# Tuning a nanobody against a sugar O-acetyltransferase

Target, a sugar O-acetyltransferase (possibly one domain) from an unclassified Streptococcus: MTSEREKMLAGQLYYAGDAELVALRDQARLYRQQVNQEMDGTKRSELMKEWLGSTGENVYVETPVTLDYGCHVHVGENFYANFGWMVLDTCPVTIGKNAMLGPNVQFYTTLHPLKAMERIAGPEYGASITICIFSR

Starting binder, a 117-residue nanobody: QVQLQESGGGLVQPGGSLRLSCAASGSISSPNFMGWYRQAPGKQRELVAAILRRGIINYADSVKGRFTISRDNAKNTVYLQMNSLKPEDTAVYYCTAYVPADLKTYWGQGTQVTVSS

Predicted complex (target, then binder):
Amino acid sequence: MTSEREKMLAGQLYYAGDAELVALRDQARLYRQQVNQEMDGTKRSELMKEWLGSTGENVYVETPVTLDYGCHVHVGENFYANFGWMVLDTCPVTIGKNAMLGPNVQFYTTLHPLKAMERIAGPEYGASITICIFSR
Amino acid sequence: QVQLQESGGGLVQPGGSLRLSCAASGSISSPNFMGWYRQAPGKQRELVAAILRRGIINYADSVKGRFTISRDNAKNTVYLQMNSLKPEDTAVYYCTAYVPADLKTYWGQGTQVTVSS
């Protein structure tokens, strides 16, 4: 059986009201609250490692941070994001090692159907984002 | 195959108490997130209480001060102590756990809680 999460991650039409997807967003909201309240950068980095789908050892983000799920965001080693990082990770977002994001960088994998009939029915879809960053 | 199993539901009078338990069958890696949802007839499933591995807790406003969530990480078990129960707490209660190593959310089958005179 193909779950709504599997459909979502595959870029297929899916229903955002599915119980698993609602629970994953509830989890993300709790992580978002905790990350954005945590003034200790070391503790905040540990929360980010728990929240993100995968990371390297060194992860540092300024607040606020807003991830729709978080668990579908994958970052490489030595990741830095300045304040205002926002990701709609309906589909996976993969960022390579040594990335340094400036303020207010936003990634949107969420799309809405272009046809009115699909929009009225409420399903959504997306496309993955991959960013390869190599340091010289 | 991992399954979550709720226990502790039942019929109770208003003002009464119940303690729900939920344990994983089989071997699971430590969940990041464990929680309780409930669904009354004709309503959407709603979050009641959640607890992160680090012990950080969130409650729905409707249950704050009456319900207490806790977890035993060694047993991968989550509990919900429900005090001062009201008729509006009547619902099927589902436990859930997110296991990042599996990239999977697990759900129990639900346990009925009925609060009635």
């Amino acid at each position: 059986m193909t779950s709504e999460r599997e459909k979502m991650l595959a870029g297929q039409l899916y229903y955002a009201g599915d119980a698993e997807l609602v629970a994953l967003r509830d989890q993300a909201r709790l992580y978002r609250q905790q990350v954005n309240q945590e003034m200790d950068g070391t503790k905040r980095s540990e929360l980010m490692k728990e929240w993100l789908g995968s990371t390297g050892e060194n992860v540092y983000v300024e607040t606020p941070v807003t991830l729709d799920y978080g668990c579908h965001v994958h970052v490489g080693e030595n990741f830095y994001a300045n304040f205002g990082w926002m990701v709609l990770d309906t589909c996976p977002v993969t960022i390579g090692k040594n990335a340094m994001l400036g303020p207010n960088v936003q990634f949107y994998t969420t799309l809405h159907p272009l046809k009115a009939m699909e929009r009225i029915a409420g399903p959504e879809y997306g496309a993955s984002i991959t960013i390869c960053i190599f340091s010289r | 195959q991992v399954q979550l199993q709720e226990s502790g539901g039942g019929l109770v009078q208003p003002g009464g108490s119940l303690r729900l338990s939920c344990a994983a069958s089989g071997s699971i890696s430590s969940p990041n997130f464990m929680g309780w949802y409930r669904q009354a007839p004709g309503k959407q499933r709603e979050l009641v209480a959640a607890i992160l591995r680090r012990g950080i807790i969130n409650y729905a406003d409707s249950v704050k001060g009456r319900f207490t969530i806790s977890r035993d990480n060694a047993k991968n078990t989550v509990y919900l102590q429900m005090n001062s129960l009201k008729p509006e707490d009547t619902a099927v209660y589902y436990c859930t756990a997110y296991v990042p190593a599996d990239l999977k959310t697990y759900w129990g089958q639900g346990t009925q809680v009925t609060v009635s005179s």

The site is mostly helical. The target's stretch from Ala19 to Gln34 meets the binder's three CDR loops and framework residues Tyr37, Leu47 and Trp107, while target Arg5 lies by CDR3 and Glu50 by CDR1 and CDR2. Numbering is sequential along each chain, not by an antibody scheme.

All structures and binding outcomes here come from a model, and none has been measured. Each variant mutates the running best, initially the starting binder, and is compared with it.

## Tyr98Ser

What does Tyr98Ser do in CDR3?

Prediction: It ranks worse and is dropped. Tyrosine hydrogen-bonds to target Arg5 and lies against Leu24 and Gln27, whereas serine makes only a hydrogen bond to Gln27. That bond apparently cannot replace the broad surface of a ring.

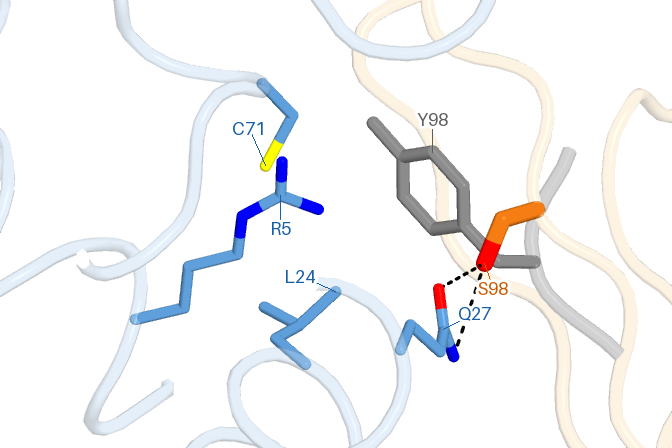
Tyr98Ser beside target Arg5, Leu24, Gln27 and Cys71, with the old side chain gray, the new one orange and the target's residues blue. Each close-up shows one of several predicted models, with close polar atoms joined by dashes; the discussion ignores those that don't recur across predictions.

## Phe33His

How does Phe33His fare in CDR1?

Prediction: Computed binding goes down sharply, and the mutation is discarded. Phenylalanine rests on target Gln27. With histidine the model finds no reliable placement for the binder, so there are no new contacts to interpret. A smaller, more polar ring may suit this spot poorly.

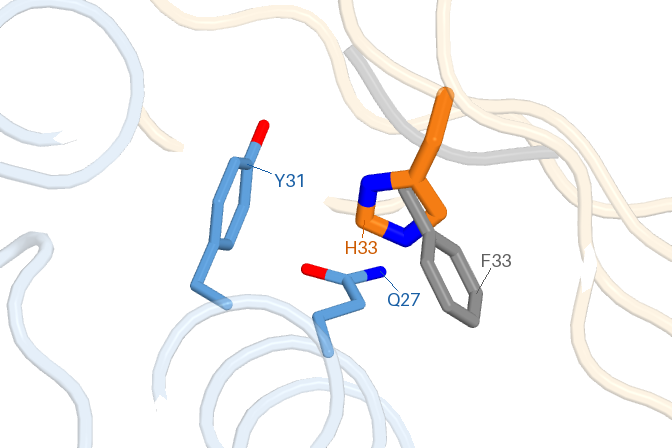
Phe33His with target Gln27 and Tyr31.

## Thr105Asp

What follows from Thr105Asp in CDR3?

Prediction: The variant is far inferior by the score and is set aside. Threonine sits against target Glu20, while the aspartate variant cannot be docked with confidence. Repulsion between two neighboring carboxylates is a plausible cause.

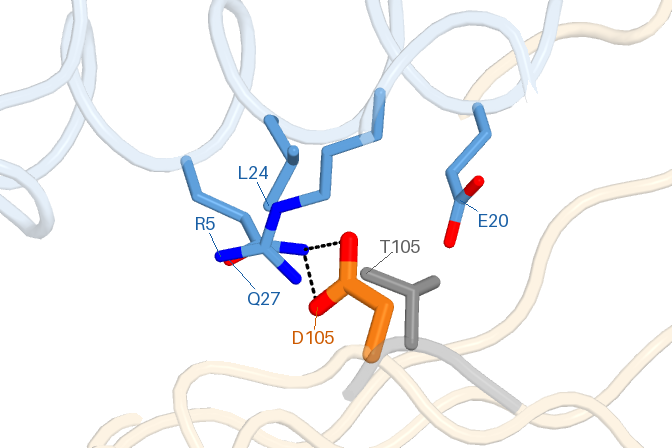
Thr105Asp near target Arg5, Glu20, Leu24 and Gln27.

## Ile57Thr/Thr105Val

How does Ile57Thr in CDR2 combine with Thr105Val in CDR3?

Prediction: Computed binding goes up, and this becomes the running best. Valine keeps threonine's contact with target Glu20, adds a backbone hydrogen bond to it and reaches Leu24. Exchanging a hydroxyl for a methyl plausibly suits that leucine.

Binder Thr57 only grazes target Leu30, where isoleucine has no stable contact, and binder Phe33 gains target Asp26. The contacts point toward valine, but neither mutation is tested alone.

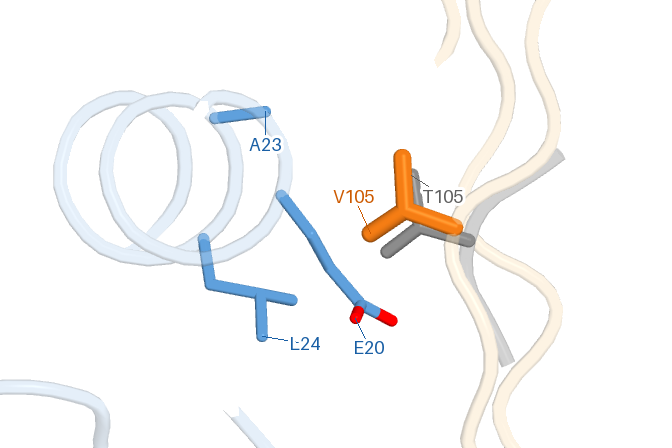
Thr105Val with target Glu20, Ala23 and Leu24.

## Phe33Tyr/Pro100Lys

What happens with Phe33Tyr in CDR1 and Pro100Lys in CDR3?

Prediction: The pair ranks better and is carried forward. Proline has no lasting contact, but lysine hydrogen-bonds to the backbone of target Lys49 and Leu52. They lie at the end of a helix, where exposed carbonyl oxygens typically welcome a positive charge.

Tyr33 holds target Gln27 but loses Asp26. The binder also gives up the Asn32 hydrogen bond to target Glu50, and the contacts of its Leu47 with Asp26 and its Tyr98 with Cys71. Lysine's bonds may outweigh these losses, though the mutations share the result.

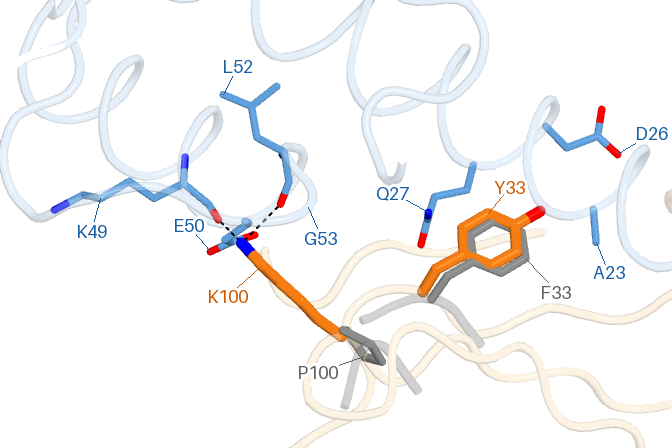
Phe33Tyr/Pro100Lys with target Asp26, Gln27, Lys49, Glu50 and Leu52.

## Leu103Asp

What is the effect of Leu103Asp in CDR3?

Prediction: It is superior by the score and joins the running best. Leucine makes only a backbone hydrogen bond to target Arg5. Aspartate preserves it and adds a salt bridge to the same arginine, the likely source of the gain. Binder Tyr33 also picks up target Leu30, and binder Lys100 settles against Gly53.

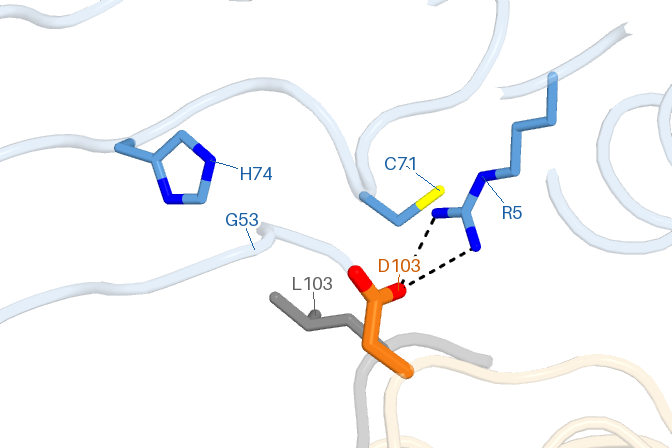
Leu103Asp with target Arg5, Gly53, Cys71 and His74.

## Tyr33Leu/Lys100Val

Where do Tyr33Leu in CDR1 and Lys100Val in CDR3 lead?

Prediction: The variant ranks far worse, so both mutations are dropped. Tyrosine spans target Asp26, Gln27 and Leu30, but leucine meets only Gln27. Lysine hydrogen-bonds to the backbone of target Lys49, Glu50 and Leu52 and touches Gly53; valine, short and without a side-chain donor, holds none of them. Either loss could contribute.

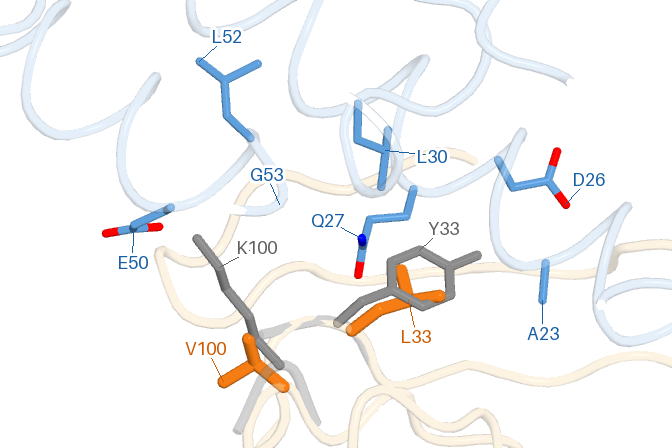
Tyr33Leu/Lys100Val with target Asp26, Gln27, Leu30, Glu50, Leu52 and Gly53.

## Tyr98Gln/Val105Tyr

How does CDR3 respond to Tyr98Gln/Val105Tyr?

Prediction: Computed binding goes down steeply, and the running best stands. Gln98 touches and hydrogen-bonds to target Gln27 but loses tyrosine's contact with Leu24. Tyr105 adds Ala23 to valine's partners, Glu20 and Leu24.

Elsewhere, binder Tyr33 leaves target Asp26, binder Arg54 stops packing against Glu50, and binder Lys100 trades packing on Gly53 for a hydrogen bond to its backbone. The missing ring at 98 may be responsible, as with serine, but so may the bulk at 105.

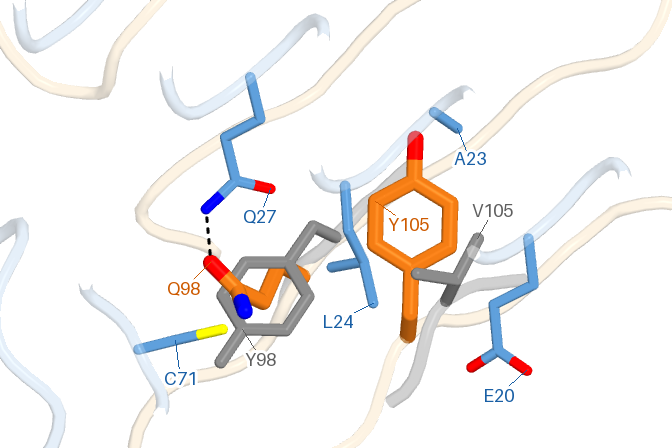
Tyr98Gln/Val105Tyr with target Glu20, Ala23, Leu24 and Gln27.

## Tyr33Phe/Leu52Phe

What comes of Tyr33Phe in CDR1 with Leu52Phe in CDR2?

Prediction: The pair is inferior by the score and is not kept. Binder Phe52 touches target Leu30 and Tyr31 just as leucine does, so its size buys no new partner. Phe33 retains Gln27 but loses Asp26 and Leu30. The larger residue at 52 might disturb the neighboring ring, though this variant cannot separate the two effects.

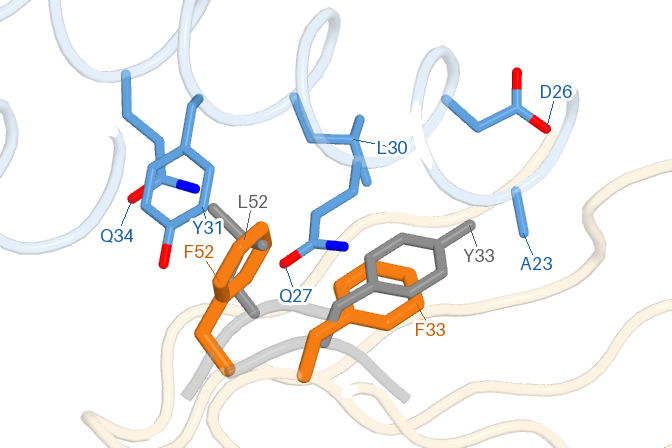
Tyr33Phe/Leu52Phe with target Asp26, Gln27, Leu30 and Tyr31.

## Ile51Leu/Tyr98Lys

What do Ile51Leu in CDR2 and Tyr98Lys in CDR3 bring?

Prediction: This variant ranks much worse and is discarded. Position 51 loses a marginal contact with target Leu30. Lys98 keeps Leu24 and reaches Cys71, but lets go of Gln27. Binder Tyr33, Arg54 and Lys100 also lose their packing against target Asp26, Glu50 and Gly53, respectively. Although Ile51Leu may contribute, the result again suggests that position 98 needs its ring.

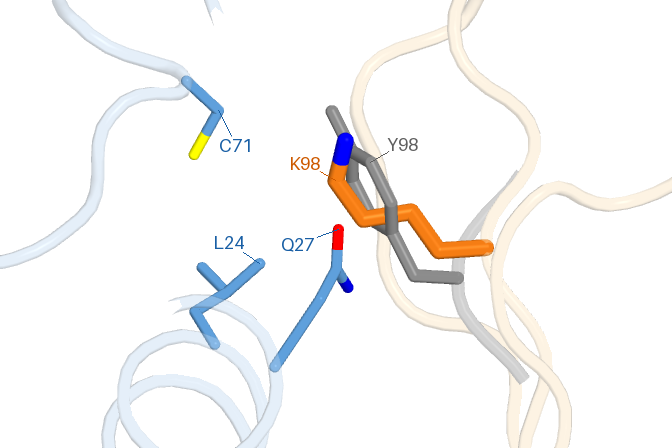
Tyr98Lys with target Leu24, Gln27 and Cys71.

## Asn32Ile/Ile56Gly

How do Asn32Ile in CDR1 and Ile56Gly in CDR2 perform?

Prediction: Computed binding goes up, making this the running best. Asparagine only brushes target Gln27, Tyr31 and Glu50, whereas isoleucine packs against Tyr31 and Glu50. A nonpolar side chain plausibly suits the aromatic ring and the glutamate's carbon stem.

Gly56 gives up isoleucine's packing against target Gln34 and just skims it and Leu30. The binder's Leu52 now reaches Gln34 and its Leu47 regains Asp26, while its Tyr33 loses Leu30. Either mutation, or both, could drive the gain.

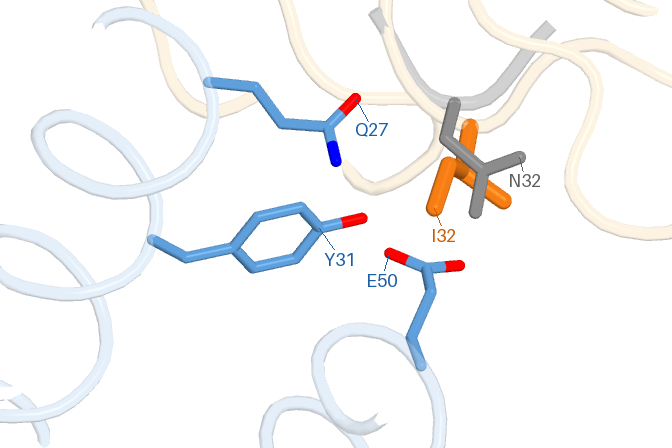
Asn32Ile with target Gln27, Tyr31 and Glu50.

## Tyr33Phe/Arg54Gln

What results from Tyr33Phe in CDR1 with Arg54Gln in CDR2?

Prediction: It ranks about the same, and the running best stays. Phenylalanine covers target Asp26 and Gln27 as tyrosine does, so the hydroxyl seems dispensable. Arginine lies along target Glu46, Leu47 and Glu50 and forms salt bridges with both glutamates. Glutamine keeps only the packing on Leu47 and Glu50, suggesting those bridges add little.

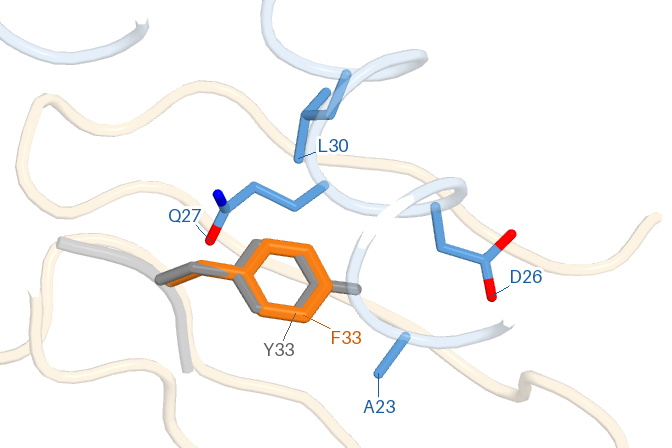
Tyr33Phe with target Ala23, Asp26, Gln27 and Leu30.

## Arg53Lys/Arg54Gly

How does CDR2 take Arg53Lys/Arg54Gly?

Prediction: Computed binding holds roughly level, and neither mutation is adopted. Lys53 has only a faint contact with target Glu50 in place of arginine's salt bridge, and Gly54 loses all steady contact with target Glu46, Leu47 and Glu50. The contacts do not explain so little change; exposed salt bridges may barely repay the cost of displacing water.

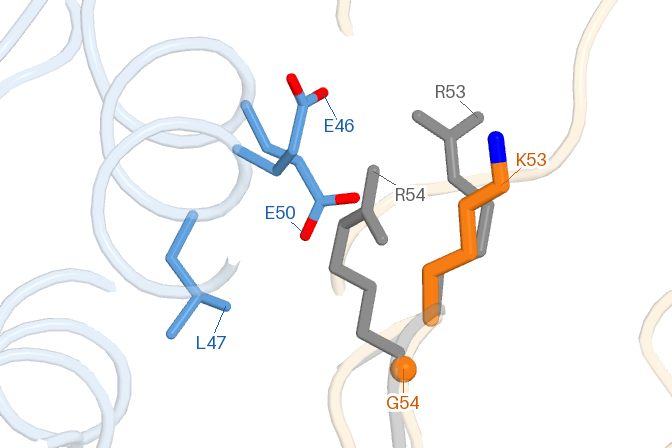
Arg53Lys/Arg54Gly with target Glu46, Leu47 and Glu50.

## Tyr33His/Lys100Asn

What is the outcome of Tyr33His in CDR1 with Lys100Asn in CDR3?

Prediction: The variant ranks worse and is left behind. Histidine keeps target Gln27 but loses Asp26. Asparagine merely grazes Glu50, giving up lysine's backbone hydrogen bonds and its contact with Gly53, probably because it is shorter and uncharged. Both changes echo earlier results at these positions, and their shares are unknown.

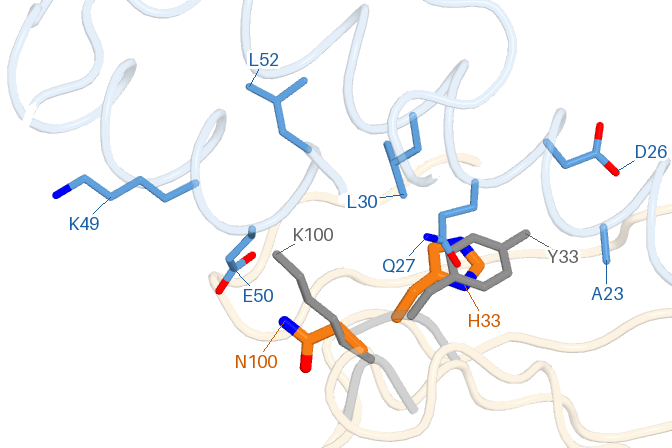
Tyr33His/Lys100Asn with target Asp26, Gln27, Lys49, Glu50 and Leu52.

## Tyr33Phe/Arg54Lys

How does Tyr33Phe in CDR1 pair with Arg54Lys in CDR2?

Prediction: The variant is comparable by the score, so the running best remains. Phenylalanine again preserves the contacts with target Asp26 and Gln27. Lysine lies along target Glu46, Leu47 and Glu50 without arginine's salt bridges, further evidence that position 54 is permissive.

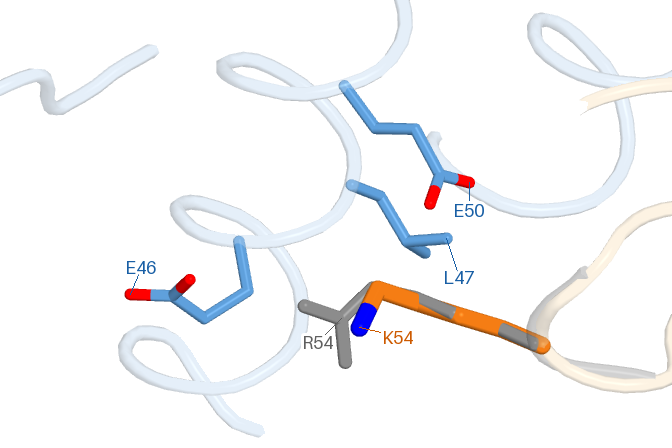
Arg54Lys with target Glu46, Leu47 and Glu50.

## Arg53Lys

What does Arg53Lys do by itself in CDR2?

Prediction: Computed binding is essentially unchanged, and arginine stays. The salt bridge to target Glu50 dwindles to a light touch. With no accompanying mutation to mask a cost, this indicates that the bridge contributes little.

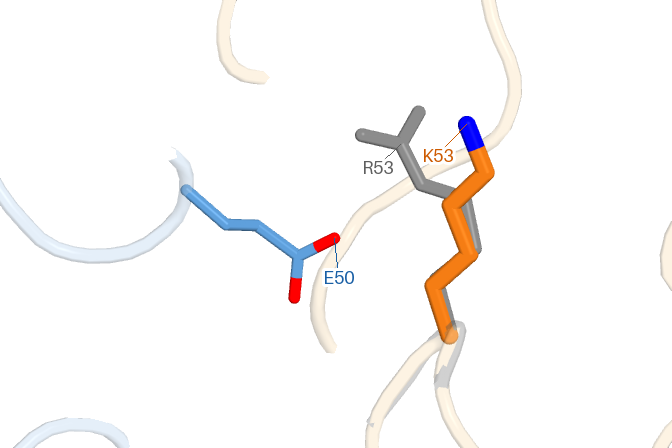
Arg53Lys with target Glu50.

## The resulting design

The best design overall carries Asn32Ile/Phe33Tyr/Ile56Gly/Ile57Thr/Pro100Lys/Leu103Asp/Thr105Val. It ranks far better than the starting binder, and its interface is predicted with confidence.

Final sequence: QVQLQESGGGLVQPGGSLRLSCAASGSISSPIYMGWYRQAPGKQRELVAAILRRGGTNYADSVKGRFTISRDNAKNTVYLQMNSLKPEDTAVYYCTAYVKADDKVYWGQGTQVTVSS

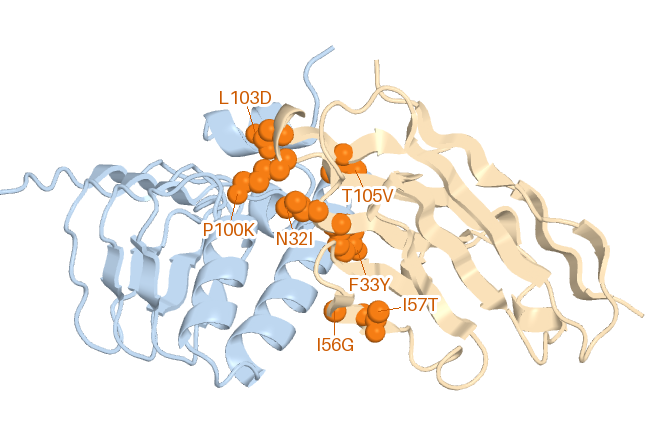
The whole final complex, with the target pale blue, the binder pale orange and side chains that differ from the start as orange spheres.

## What this target wants from a binder

Along the target's main helix, the predictions favor two aromatic rings: tyrosine at binder position 98, over Leu24 and Gln27, and tyrosine or phenylalanine at 33, over Asp26 and Gln27. Around them they favor aliphatic side chains, with Val105 by target Glu20 and Leu24, Ile32 by Tyr31 and Glu50, and the binder's Leu52 by Leu30, Tyr31 and Gln34. The evidence for these three comes from paired mutations. Framework Tyr37, Leu47 and Trp107 cover target Ala19, Ala23 and Asp26, but are never varied.

Charge appears most useful in CDR3. Asp103 pairs with target Arg5 and is the only gain isolated by a single mutation. Lys100 reaches the target backbone at Lys49, Glu50 and Leu52, and variants that replace it rank worse, though always alongside a change at 33. Binder positions 53 and 54 tolerate losing their salt bridges.

The predictions argue against serine at 98, histidine at 33 and aspartate at 105, each unfavorable alone. With less certainty, they also discourage glutamine or lysine at 98, leucine at 33, short side chains at 100 and aromatic bulk at 52 or 105.